# Shaping a minibinder against an actinomycete carrier domain protein

The target is a carrier domain-containing protein from Actinomycetes, and the sequence used here may represent just one domain of it.

Target sequence: MLLPHAQTLAQARSYVAALADQALTIEASSAYERVLLELDRVHGDDCPALDTDDLTDDRDILLTVASSAVEELENYGVDALSVELILAMIVDAHDLDIG

The binding site is mostly helical. It combines the target's nonpolar A17, I26, L36 and L37 with acidic D21, E27, E33, E38 and D40 and basic R13, R34 and R41. Loop residues, including G44, D45 and L50, complete it. The binder is an 82-residue miniprotein that meets this surface with its helices 3 and 4.

Starting design: PSEEERRAFFDRQLARVAPSLDRPTLREIERKRPRLVSARSPKEFYRIARAVIDAAPVSERYALFDFFDAVARFIFDGIPPQ

The predicted pose of the binder on its target:
Amino acid sequence: MLLPHAQTLAQARSYVAALADQALTIEASSAYERVLLELDRVHGDDCPALDTDDLTDDRDILLTVASSAVEELENYGVDALSVELILAMIVDAHDLDIG
Amino acid sequence: PSEEERRAFFDRQLARVAPSLDRPTLREIERKRPRLVSARSPKEFYRIARAVIDAAPVSERYALFDFFDAVARFIFDGIPPQ
């Protein structure tokens, strides 16, 4: 995996994990965690470590950055249908949380 | 549920998923068991679970998550398995 791809994936993974941490219900938290699982499945065992320690607790910023990072994965050859599925999962998790 | 009930439920769910997991993953689950059973919030629980999942082979991560999710729901929502 090229370094820019790994950095974008790490950003996507970290911000989705932060959304899960901020979620108001178990249902929403679980839905965000499943987004992480799908990102991992698509990329395989080369997944970068995630770090949520210094991320904002502003859900709107977390959502925007996570979604933008996932969209950018297509630029690194990630299948467009996989990207659209993951984005839809993020929207669904957001709707379960505060929708 | 009581801590004894949490431990019993954890162990039953672990027995169901264990055939799908490699030994390093099983050892890590056992290492984290006291903190998972005693977790005070879903946030604390899922952060510990995520660390275990992140260290596991990708092929095992969905099964691992289903295990942790079942335990979390029992502890925090009181929802028993079927």

All structures and binding outcomes here come from computation, not measurement. Each variant is made from the best design so far, the incumbent, and compared with it. Mutations always refer to the binder.

## Helix 4 and its neighbors

Problem: What does V58N+F65Y, both in helix 4, do to the starting design?

Solution: Predicted binding is much weaker. V58 rests against the target's G44 and D45, while N58 keeps only a hydrogen bond to D45. Y65 retains most of the phenylalanine's contacts and adds hydrogen bonds to target S30. Both mutations make a nonpolar side chain more polar, and the new bonds may not repay the cost of shedding water. Either could be responsible.

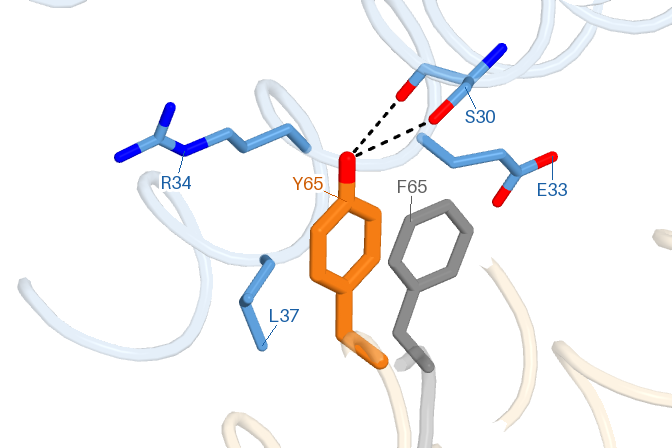
F65Y near target S30, E33, R34 and L37, with the old side chain gray, the new one orange and target residues blue. Throughout, dashed lines are the polar contacts of just the one model drawn; only those that persist from model to model count as bonds in the text.

Problem: How does R61I+R73M fare in the same helix?

Solution: It scores far below the incumbent, and the model cannot place the binder reliably. In the starting design, R61 forms a salt bridge with target D40, and R73 with target E27. Neither uncharged replacement can do that, which may explain the drop.

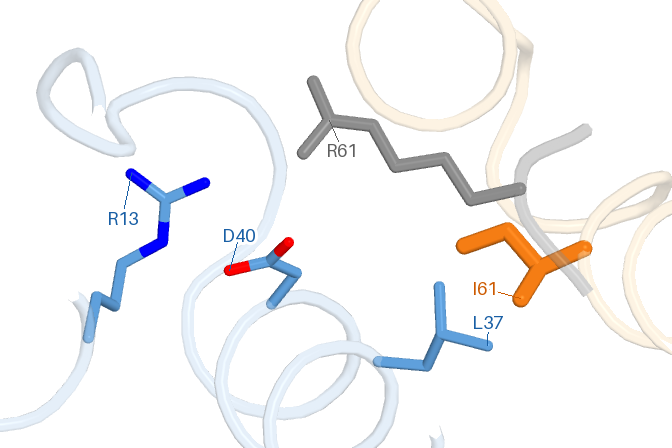
R61I with target R13, L37 and D40.

Problem: What about R47E+R61F, spanning helices 3 and 4?

Solution: Predicted binding is greatly reduced, again with no trustworthy binding mode. Glutamate at 47 would face the target's acidic D21, which R47 pairs with, and F61 cannot bridge to target D40. Losing R61 is common to this variant and the previous one, making it a suspect without isolating it.

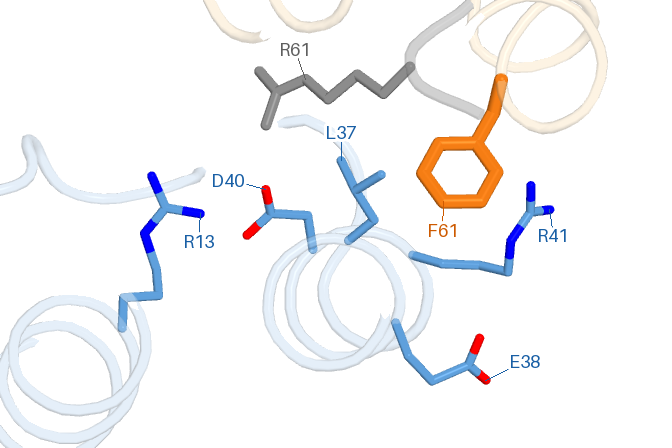
R61F with target R13, L37, E38, D40 and R41.

Problem: What is the effect of Y62F+R73K in helix 4?

Solution: Predicted binding is improved, and this becomes the incumbent. F62 stays against the target's L37 and R41 but gives up the tyrosine's hydrogen bond to E38. K73 still touches target I26, without the bridge to E27. Those polar links appear dispensable, perhaps because water competes for them, though the contacts do not explain the gain or say which mutation supplies it.

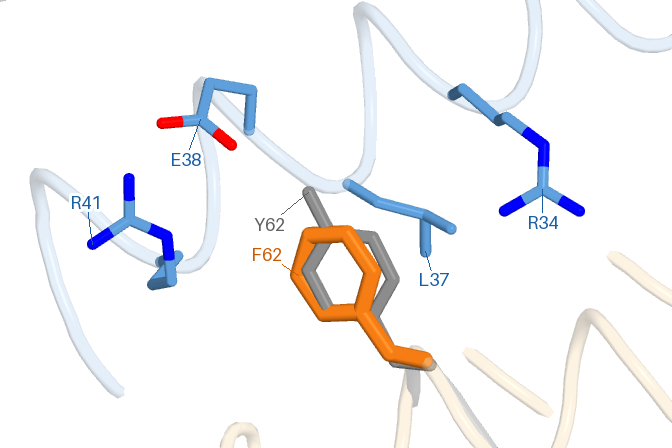
Y62F with target R34, L37, E38 and R41.

## Helix 3

Problem: What happens when I53V shortens a helix 3 side chain?

Solution: The predicted effect is positive, and V53 joins F62 and K73 in the incumbent. Both isoleucine and valine only graze target L37, and the binder's F65 loses contact with target S30. The smaller residue might let the helices settle differently, but the contacts offer no clear reason.

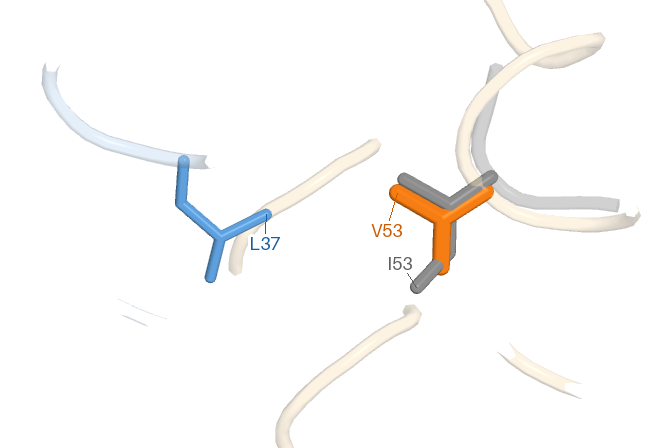
I53V beside target L37.

Problem: How does R50K, which keeps the positive charge, compare?

Solution: Predicted binding falls sharply. R50 lies against the target's A17, L36 and L50 while bridging to D21 and E33. Of these partners, K50 keeps only E33, and the binder's R47 loses target D21 too. Arginine's longer reach and broad guanidinium group probably let it engage both acids in a way lysine cannot.

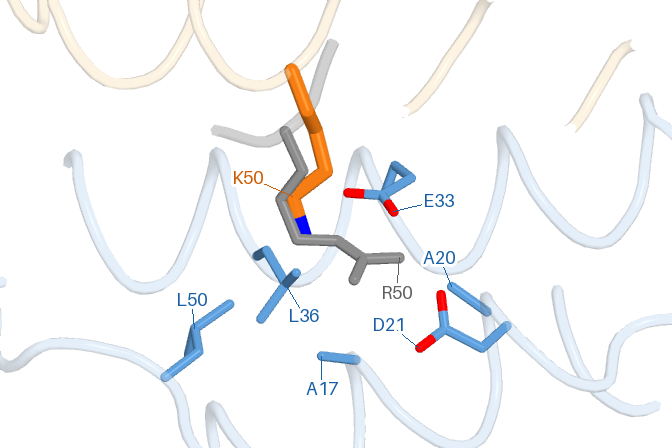
R50K with target A17, A20, D21, E33, L36 and L50.

Problem: And the opposite exchange, K43R, earlier in the helix?

Solution: Predicted binding is essentially unchanged, so K43 stays. Either side chain leans on target D21 without forming a salt bridge, suggesting that this position has little use for arginine's extra bonding capacity.

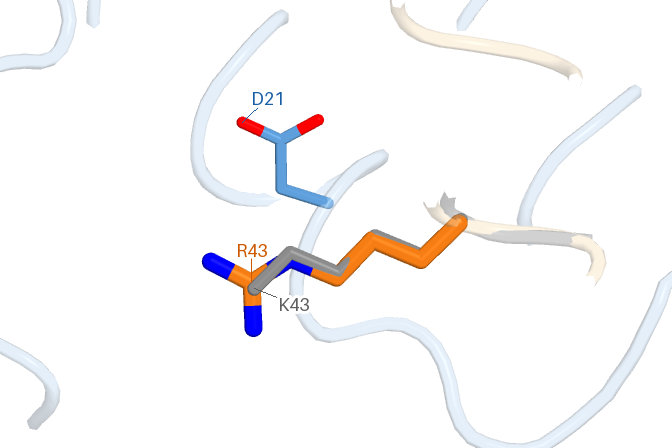
K43R beside target D21.

## Position 77 and the helix 3 contacts

Problem: What does F67K+D77L do in helix 4?

Solution: It scores level with the incumbent and is not kept. Position 67 has no lasting target contact in either form. L77 removes an acid near the target's E27 and touches I26, which looks chemically sensible but yields no net gain here.

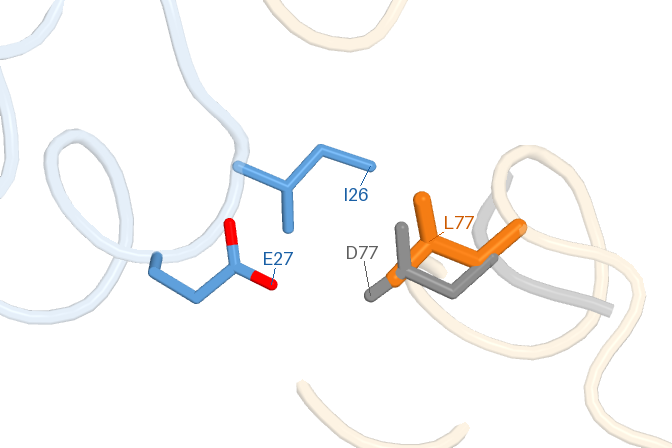
D77L with target I26 and E27.

Problem: What if the pairing is I29V+D77L, bringing in helix 2?

Solution: Predicted binding again holds steady, and the incumbent stays. Neither I29 nor V29 engages the target, while L77 once more reaches target I26. A similar result with a different partner mutation suggests that the leucine adds little.

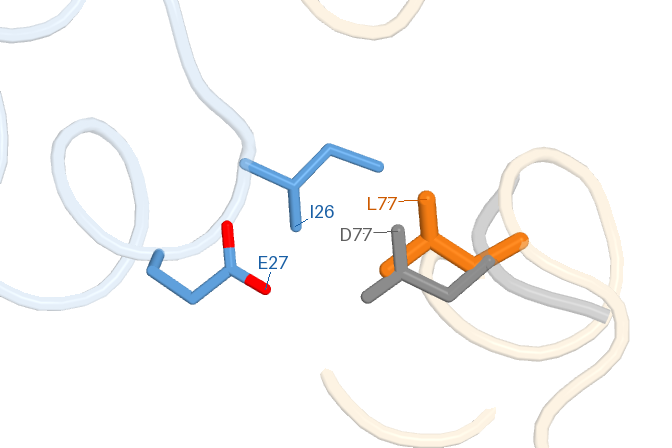
D77L, from I29V+D77L, with target I26 and E27.

Problem: How does R50H+D66E, across helices 3 and 4, perform?

Solution: It is far inferior by the score, and its placement on the target is uncertain. Histidine is shorter than arginine and mostly neutral, a poor match for the target's D21 and E33. Given R50K, that is the likelier cause, although lengthening D66 could disturb its salt bridge with target R34.

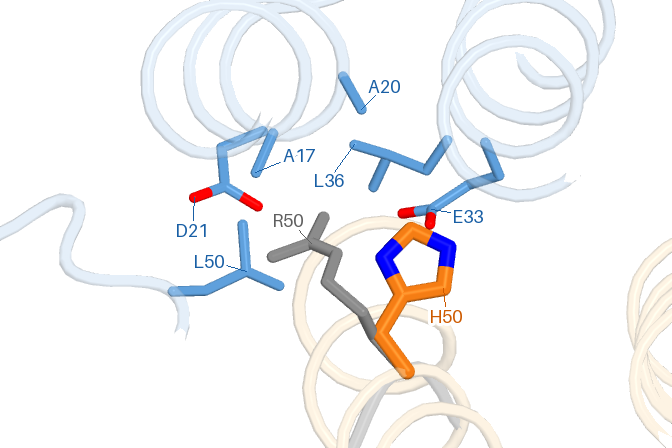
R50H, with the variant laid onto the earlier design's pose, near target A17, A20, D21, E33, L36 and L50.

Problem: What comes of D54Q, an acid-to-amide change in helix 3?

Solution: Predicted binding is about the same, and D54 remains. The aspartate bridges to target R13 but sits near the like-charged target D40. Glutamine hydrogen-bonds to both and touches target L50. Giving up an attraction along with a repulsion may be an even trade.

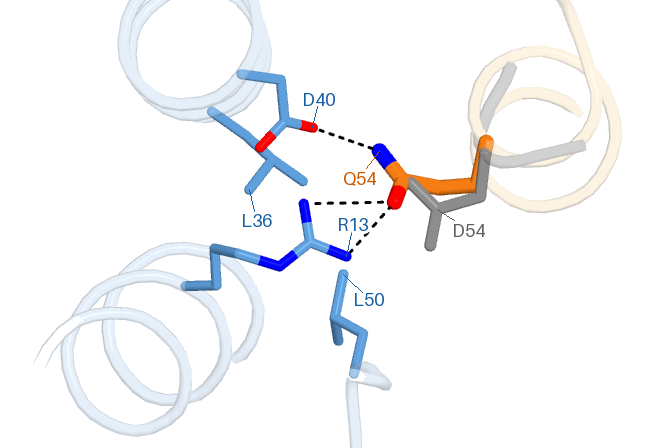
D54Q with target R13, L36, D40 and L50.

Problem: What does the combination D54Q+D77L give?

Solution: The predicted effect is neutral, and neither is adopted. Q54 repeats its bonds to the target's R13 and D40, and L77 meets target I26 while the binder's K73 loses it. Even relieving both acid-to-acid approaches brings no evident benefit.

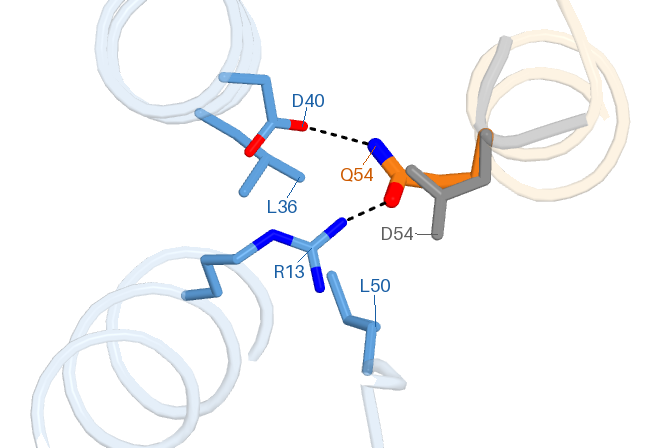
D54Q, from D54Q+D77L, with target R13, L36, D40 and L50.

Problem: How does D77L behave alone?

Solution: Predicted binding is unchanged, leaving D77 in place. L77 gains contact with target I26 as the binder's K73 gives it up, so one contact may simply replace another. The earlier pairs probably were not masking a useful leucine.

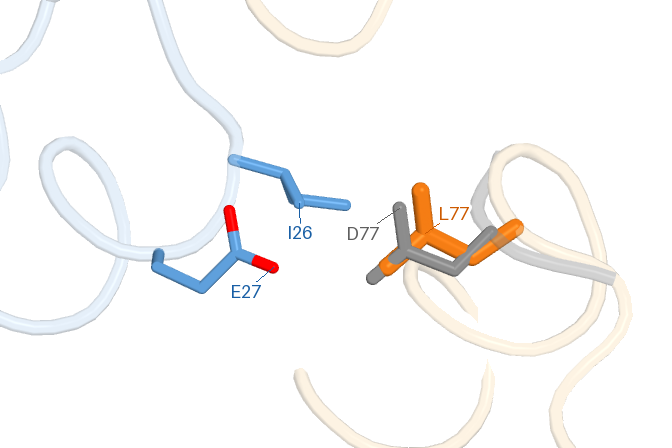
D77L on its own, with target I26 and E27.

Problem: What does P19G+K43R do, in helices 1 and 3?

Solution: The variant scores on a par with the incumbent, which stays. Position 19 makes no regular target contact as proline or glycine. R43 now adds a hydrogen bond to the backbone of target D21, with no apparent payoff.

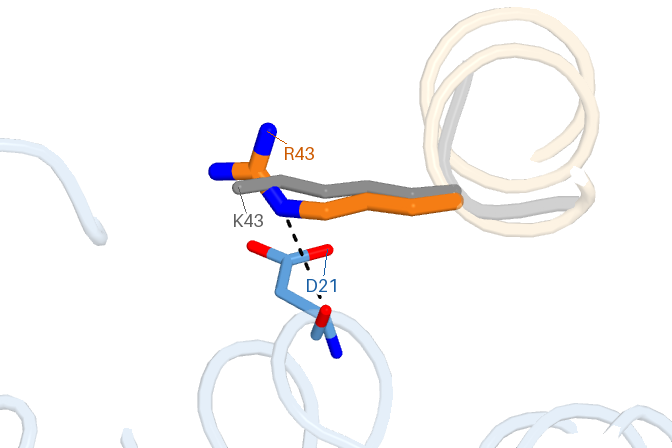
K43R, from P19G+K43R, beside target D21.

## The aromatic contacts and the surrounding surface

Problem: What follows from F62L+D77R in helix 4?

Solution: Predicted binding shows no real change, so neither mutation is kept. L62 only brushes the target's R34 and L37, where F62 lies against L37 and R41. R77 touches target I26 and turns the repulsion with E27 into a salt bridge. A loss and a gain may cancel, or both may be minor.

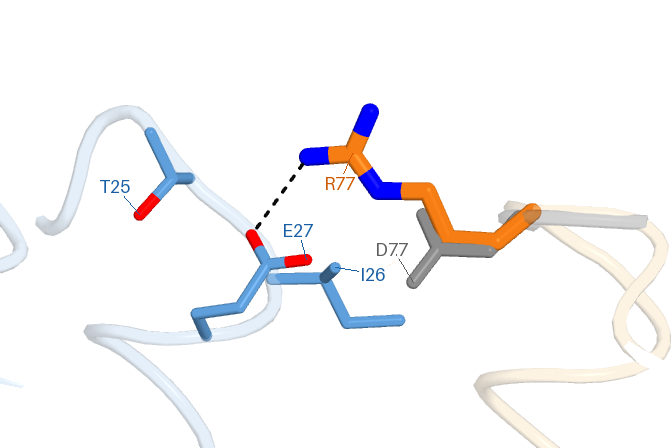
D77R with target T25, I26 and E27.

Problem: How does F65V, in the middle of helix 4, compare?

Solution: It scores far below the incumbent. F65 spreads across the target's E33, R34 and L37. Valine no longer reaches E33, and the binder's R50 loses contact with target L36. Being nonpolar is evidently not enough: the ring's size probably fills this space, and valine is also a poorer helix former.

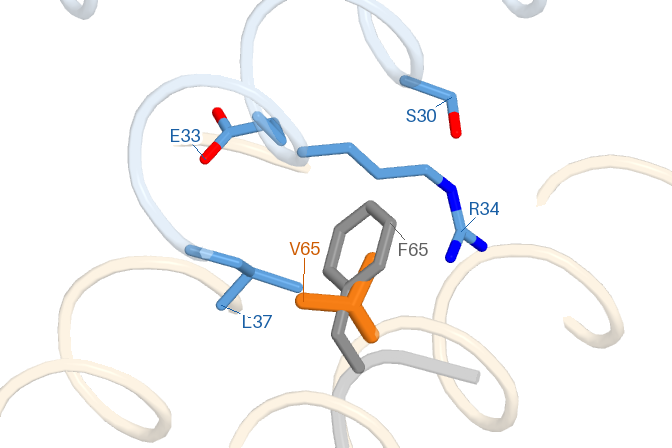
F65V with target S30, E33, R34 and L37.

Problem: What is the result of R50H+D69K, in helices 3 and 4?

Solution: Predicted binding is much weaker, and no dependable complex emerges. D69 hydrogen-bonds to target S30 and pairs with target R34, which lysine would be expected to repel. Because R50 is also replaced, the charge reversal cannot be judged separately.

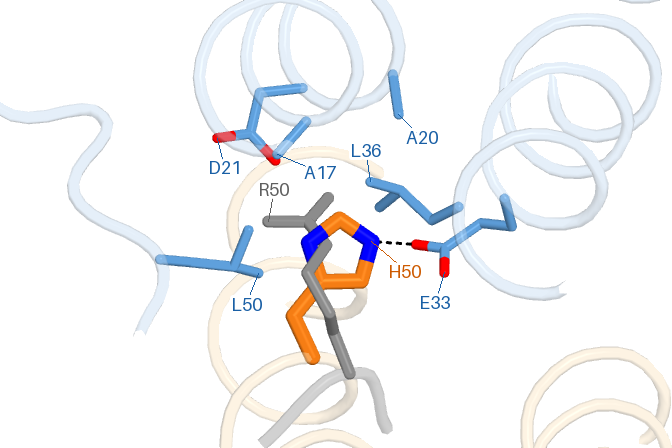
R50H, from R50H+D69K, with target A17, A20, D21, E33, L36 and L50.

Problem: What does P81R do in the C-terminal loop?

Solution: Predicted binding stays level, and P81 is retained. Neither side chain holds a contact with the target, so the added charge seems to have no partner.

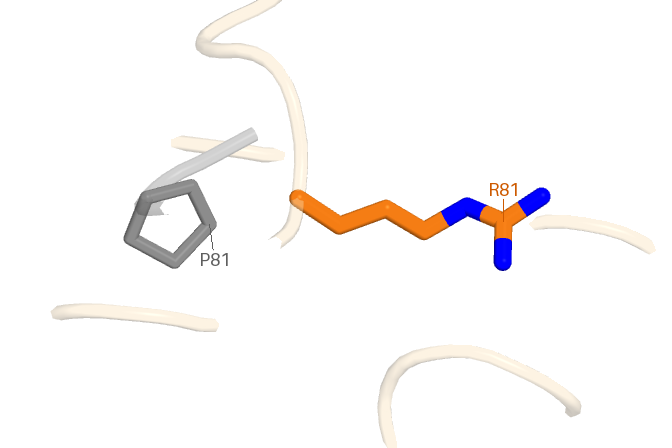
P81R, with the old binder laid onto the new pose and no target residue close enough to draw.

Problem: How does Y46W+F62Y, changing an aromatic in each of helices 3 and 4, fare?

Solution: The predicted effect is strongly negative, and the incumbent stands. Y46 covers the target's I26, S29 and E33, whereas W46 keeps only E33. Y62 hydrogen-bonds to target E38 and R41, but the binder's R47, R50 and V58 each lose some contact. The bulky tryptophan may shift the binder, though restoring Y62 could also contribute.

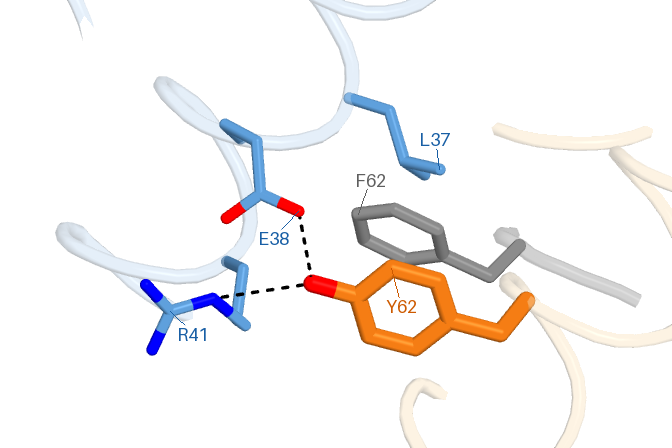
F62Y with target L37, E38 and R41.

## The whole interface

The best design carries I53V+Y62F+R73K, and its predicted binding is far stronger than the starting design's, with a confidently modelled interface.

Final design: PSEEERRAFFDRQLARVAPSLDRPTLREIERKRPRLVSARSPKEFYRIARAVVDAAPVSERFALFDFFDAVAKFIFDGIPPQ

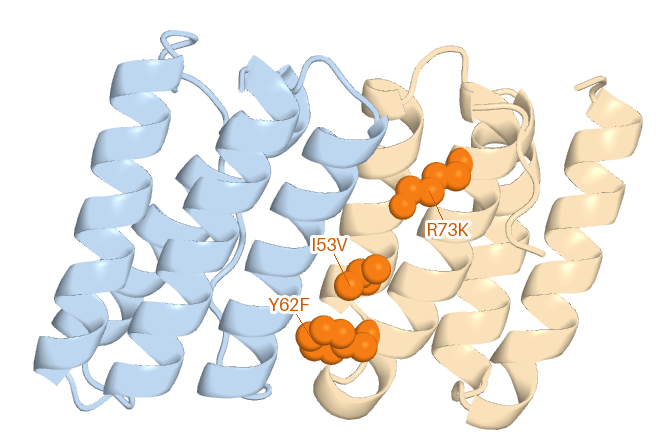
The final complex, with the target pale blue, the binder pale orange and side chains that differ from the start as orange spheres.

The clearest preferences in the predictions are arginine at binder position 50, spanning the target's D21 and E33, and a large ring at 65, with phenylalanine covering target E33, R34 and L37. Conservative-looking single substitutions are costly at both. Valine is also favored over isoleucine at 53, and F62 with K73 over the original pair.

Evidence from paired mutations, which is less direct, favors keeping Y46 against target I26 and S29, and a small nonpolar V58 at the target's G44 and D45. It also supports complementary charges: R47 for target D21, R61 for target D40, and D66 and D69 for target R34. Positions 43, 54 and 77 tolerate the replacements tried, as do the noncontacting 19, 29, 67 and 81.

The predictions argue against shortening R50, shrinking F65 and, more tentatively, enlarging Y46 or removing or reversing those complementary charges. Extra hydrogen bonds alone are no sign of progress. What they favor on this target is a well-fitted arginine and aromatic center, surrounded by matching charges.